Student: A glycine, with no side chain to shield its backbone, sits in a loop at this site on the target, a nitroreductase from Actinomycetes.

The target sequence is: MDAIQFAGAMAREVVAQAVVSRGPGGDPAPSGTGARAARTAPPTRRQPRRRGIDSMEVGSMPLTGEYEPSTEKVVRDQVELYESSGGTEGTTLGSLIGPDDPERAGLPVVILTTIGAKSGRIRKTPLMRVEHDGSYAVVASKGGAPQHPVWYHNVVADPRVELQDGPVRQDMLAREVTGEEKTRWWARAVEAYPDYAEYQKNTDREIPVFVLEPAPQEH

The starting minibinder, 67 residues long, is: SKKEEGRREFNLFFMEFQKAVAEKKGMSYTSKDYKKAYKQFMKRFKEYVKENGLEFDDDDYDYDFDQ

How do we know what a change to the binder does?

Tutor: The structures and the direction of each shift in binding come from computation, with no measurement to confirm them. Each trial is compared with the best binder so far, the working design.

Student: Does Asp64→Ala leave binding unchanged?

Tutor: Yes, predicted binding is about the same, so the change is not kept. The starting design has no reliable placement on the target, leaving no old contacts to compare. Ala64, in a binder loop, only grazes the target's Glu72, Val74 and Val75.

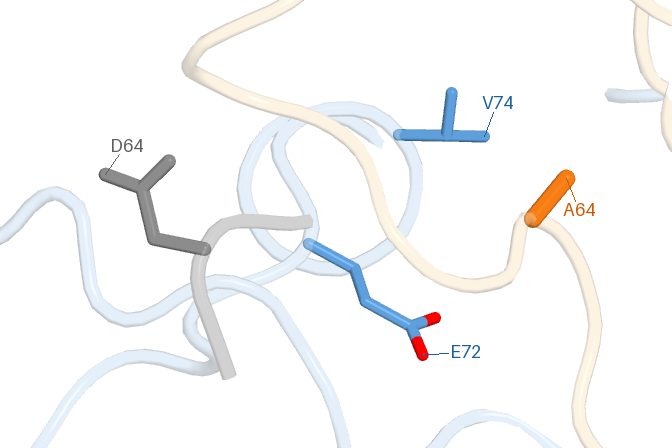
Asp64→Ala, with the old side chain in gray, the new one in orange, and target residues Glu72 and Val74 in blue. Throughout, dashed lines are the polar contacts of just the one model drawn; only those that persist from model to model count as bonds in the text.

Student: What's the effect of Met15→Leu on binding?

Tutor: Neutral, by prediction. Leu15, in the binder's first helix, makes no consistent contact with the target, and the starting design stays.

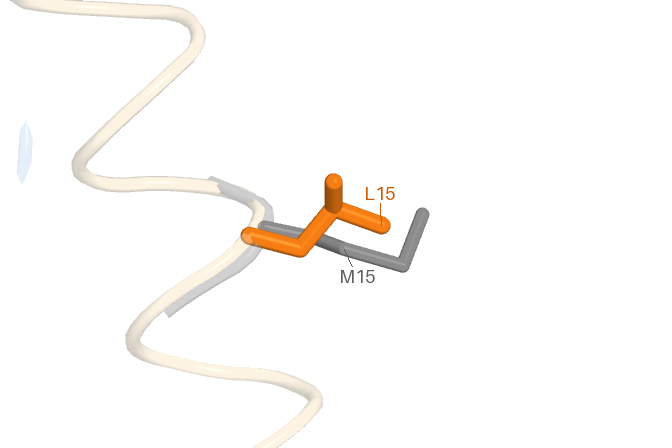
Met15→Leu, with no target residue near enough to draw.

Student: True or false: Tyr29→Ser together with Arg44→Lys makes a weaker binder.

Tutor: False; computed binding barely shifts, and neither is kept. Binder position 29 lies in a loop and 44 in the second helix. Placement is uncertain before and after, so there are no contacts to interpret.

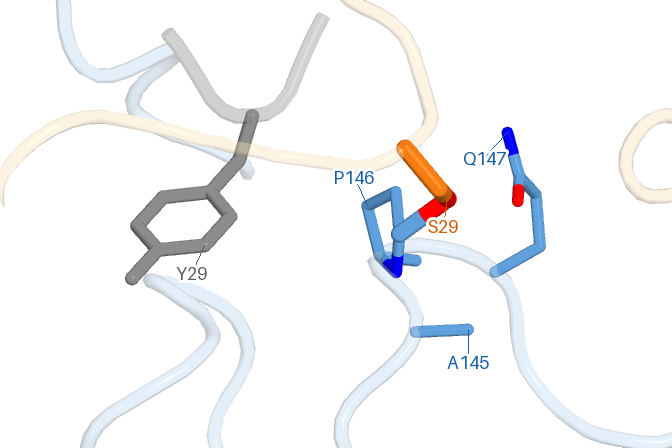
Tyr29→Ser, with target residues Ala145, Pro146 and Gln147.

Student: Does Val21→Ala leave binding as it is?

Tutor: Yes, roughly, in the prediction. Trimming this side chain in the first helix still leaves the binder without a dependable pose, so valine stays.

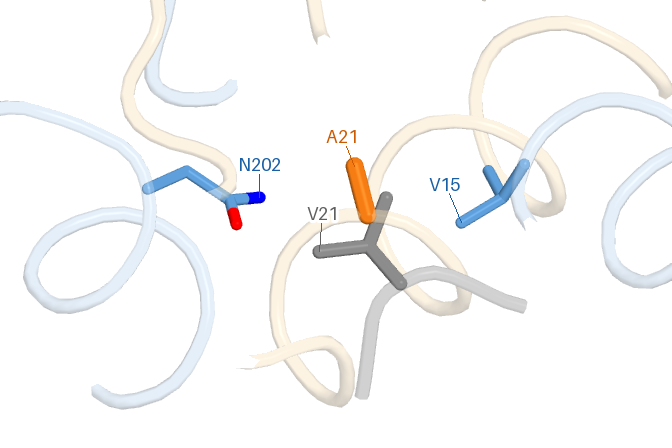
Val21→Ala, with target residues Val15 and Asn202.

Student: What's the effect of Arg7→Ser with Asp66→Asn?

Tutor: Positive, and the predicted gain is large. The binder now has a defined pose: Ser7 in its first helix rests against target Val74, and Asn66 in its tail against target Lys142. A small serine may fit beside valine where a long, charged arginine cannot, but neither change can be credited alone. Both enter the working design.

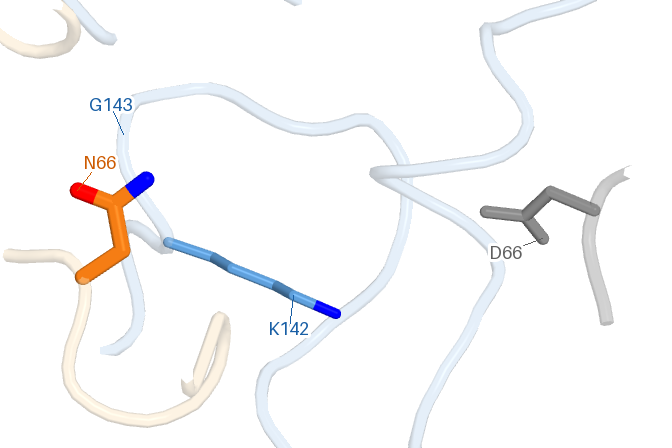
Asp66→Asn, with target residues Lys142 and Gly143.

Student: True or false: Glu23→Asp weakens binding.

Tutor: False, the binder is predicted to become stronger, and Asp23 is carried forward. At the end of the first helix, both the old and new side chains lie near the target's Glu198, which is also negative. The shorter aspartate may ease the repulsion, though the like charges remain close.

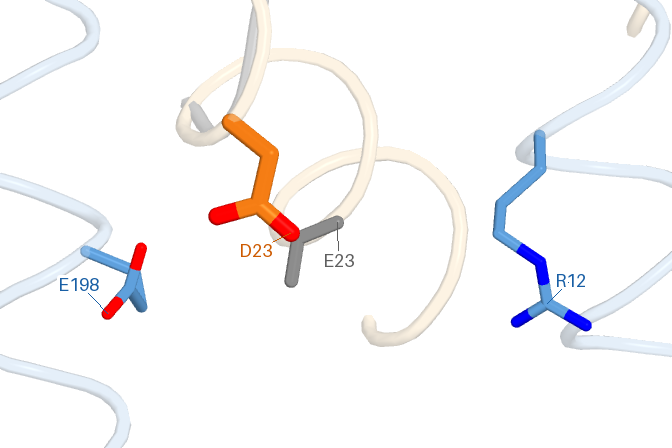
Glu23→Asp, with target residues Arg12 and Glu198.

Student: Do Glu9→Leu and Arg44→Lys together leave binding unchanged?

Tutor: Yes, modelled binding stays about level, so neither is adopted. In the first helix, Leu9 removes a like charge near target Asp100 but only brushes that residue and Ala3. Binder Lys44 still meets target Met10 and adds Val14, but loses arginine's salt bridge to Glu13. The pose shifts, trading other contacts too, so gains and losses may cancel.

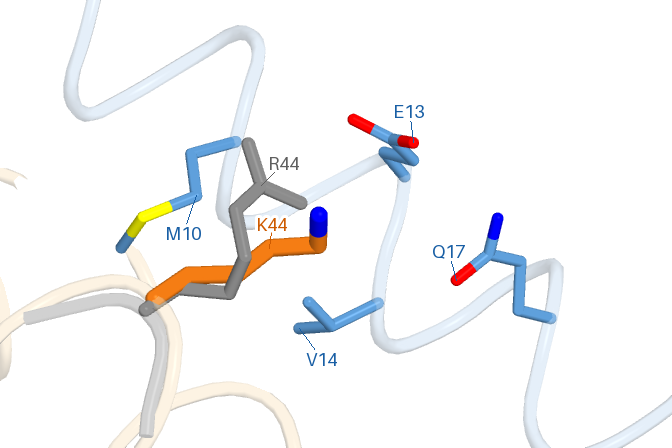
Arg44→Lys, with target residues Met10, Glu13, Val14 and Gln17.

Student: What's the effect of Gln18→Leu with Tyr63→Asp?

Tutor: Negative, with a large predicted loss; both are dropped. Gln18, in the first helix, hydrogen-bonds to the backbone of target Gly143, lies against Tyr199, and bonds through its own backbone to Asn202. Leucine retains only packing against Gly143. In the binder's tail, Asp63 replaces a faint touch on target Glu72 with a salt bridge to Lys142. The pose shifts, however, and binder Arg8 loses target Ser95, Leu96 and Ile97. This trial alone cannot apportion the blame.

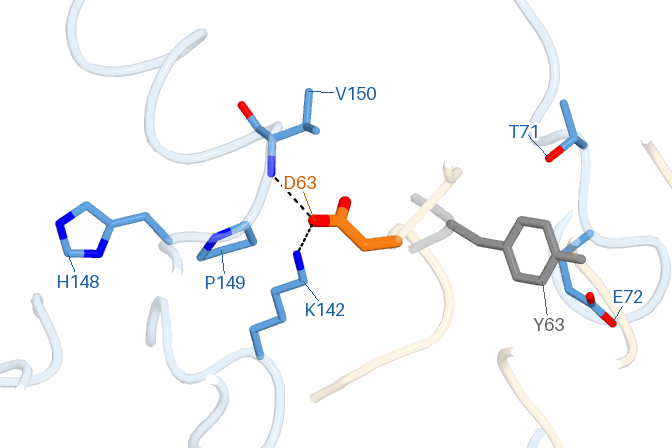
Tyr63→Asp, with target residues including Glu72, Lys142 and His148.

Student: True or false: Gln18→Leu alone makes a weaker binder.

Tutor: True, it is predicted to be far weaker, so glutamine stays. The binder adopts a different pose, where Leu18 has no lasting target contact. Leucine's side chain cannot hydrogen-bond, which suggests that glutamine's bond to target Gly143 helps position the binder.

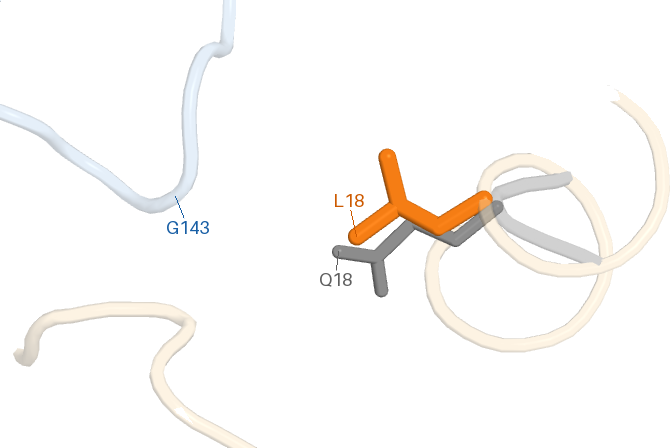
Gln18→Leu, with target residue Gly143.

Student: Does Gln18→Leu paired with Lys24→Glu leave binding unchanged?

Tutor: No, computed binding falls sharply, and the pair is discarded. Leu18 touches target Gly143 without the hydrogen bond. In the binder's loop, Lys24 lies against target Val15 and Val19, whereas glutamate reaches only Val15. The shifted pose adds contacts elsewhere but breaks the salt bridge from binder Glu4 to target Lys73. Losing Gln18 could be enough to explain the fall.

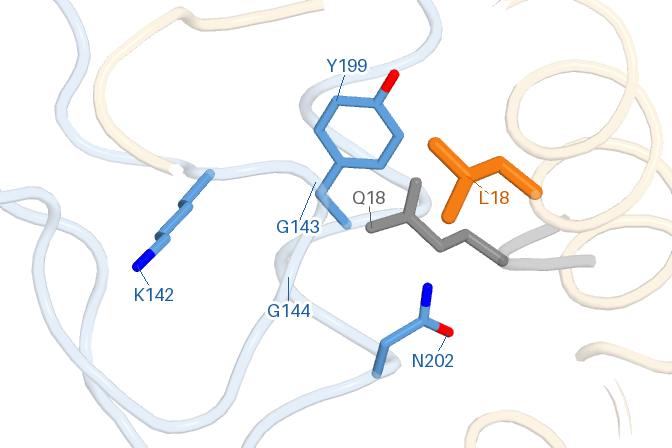
Gln18→Leu, with target residues including Gly143, Tyr199 and Asn202.

Student: What does Met15→Leu do on the current working design?

Tutor: Neutral, as predicted, so methionine stays. Met15 nestles against target Leu93, Ile97 and Arg104, while leucine keeps only Arg104. New contacts from binder Tyr63 and Asp64, to target Lys142 and Trp151 respectively, may compensate.

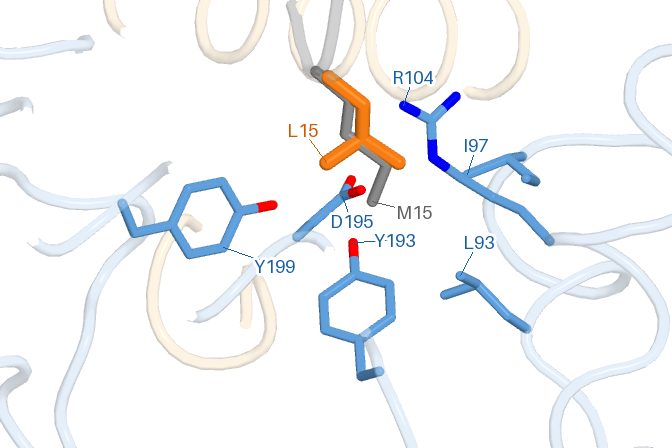
Met15→Leu, with target residues including Leu93, Ile97 and Arg104.

Student: True or false: Phe41→Ala weakens binding.

Tutor: True, expected binding is much weaker, and the change is rejected. Phe41, in the second helix, presses on target Met10; with alanine, the binder has no reliable placement. The large nonpolar ring probably supplies packing that a methyl group cannot, and may also support the binder's fold.

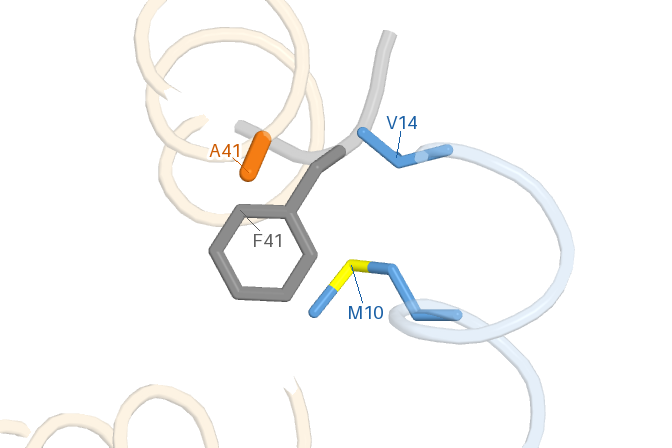
Phe41→Ala, with target residues Met10 and Val14.

Student: Do Val21→Gln and Tyr29→Leu leave binding unchanged?

Tutor: No, predicted binding drops steeply, so neither is kept. Binder position 21 touches target Asn202 either way. Binder Tyr29 hydrogen-bonds to the backbone of target Gly143, covers Gly144, Ala145 and Pro146, and pairs backbones with Asn202. Leucine instead meets target Val19 in a shifted pose. Losing tyrosine's ring and hydroxyl is a plausible cause, though that change is not isolated.

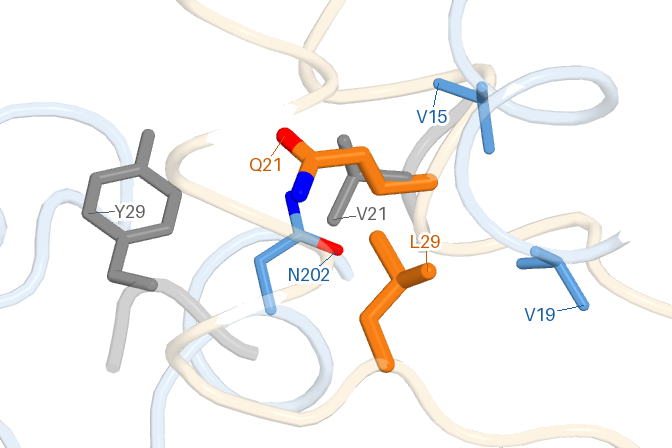
Tyr29→Leu and Val21→Gln, with target residues Val15, Val19 and Asn202.

Student: What's the effect of Glu16→Gln with Gln67→Leu?

Tutor: Negative, by a wide computed margin, and the working design stands. In the first helix, Gln16 keeps the packing against target Ile4, Ala7 and Gly8. Being neutral, it escapes the like charge of target Asp101 but forfeits the salt bridge to Arg104. At the binder's tip, Leu67 loses a hydrogen bond to the backbone of target Pro126 and exchanges Met128 and Tyr193 for Leu93. Either lost polar link could matter.

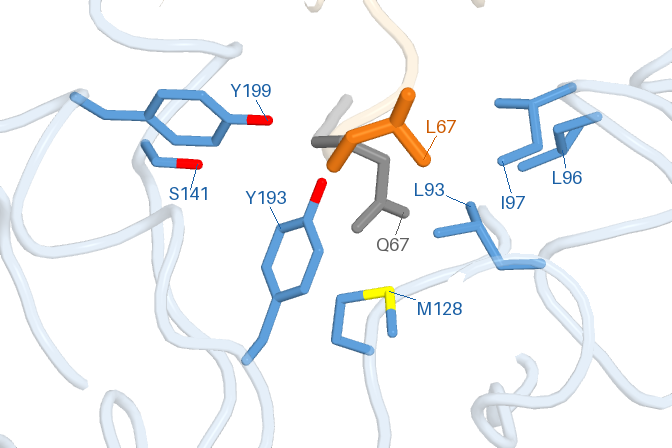
Gln67→Leu, with target residues including Leu93, Met128, Ser141 and Tyr193.

Student: True or false: Arg8→Phe with Phe13→Ile makes a weaker binder.

Tutor: True, far weaker by prediction, so both changes to the first helix are left out. Arg8 lies along target Val74, Leu96, Ile97 and Gly98 and hydrogen-bonds to the backbone of Ser95. Binder Phe13 covers target Phe6, Ala7 and Met10. Afterwards no trustworthy pose remains. Phenylalanine cannot supply arginine's hydrogen bond, and isoleucine lacks a broad ring, so either or both may be responsible.

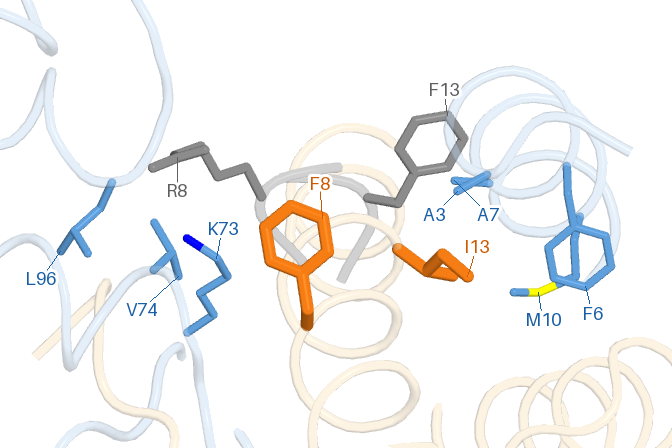
Phe13→Ile and Arg8→Phe, with target residues including Phe6, Met10, Val74 and Leu96.

Student: Which design comes out best?

Tutor: The one carrying Arg7→Ser, Glu23→Asp and Asp66→Asn. It is predicted to bind far better than the start, with a confidently modelled interface, although Asn66 no longer shows its contact with target Lys142.

Its sequence is: SKKEEGSREFNLFFMEFQKAVADKKGMSYTSKDYKKAYKQFMKRFKEYVKENGLEFDDDDYDYDFNQ

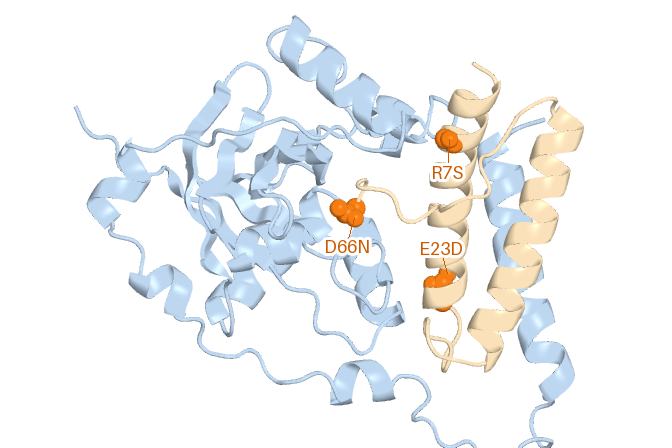
The final complex, with the target in pale blue, the binder in pale orange, and side chains that differ from the start as orange spheres.

Student: So what does this target want from a binder?

Tutor: The predictions favor hydrogen bonds to the target's exposed backbone, alongside nonpolar packing on its first helix. The clearest evidence is for binder Gln18, whose amide reaches target Gly143, and binder Phe41, whose ring meets target Met10.

Paired changes suggest, less directly, keeping the binder's Tyr29 against the glycine loop, Phe13 near target Phe6, Arg8 and Gln67 as backbone partners, and a negative Glu16 opposite target Arg104. The predictions also favor the binder's small Ser7 together with neutral Asn66, and the shorter acid at position 23, while position 15 accepts methionine or leucine. They disfavor replacing the hydrogen-bonding side chains with purely nonpolar ones, or shrinking the aromatic rings that rest on the target.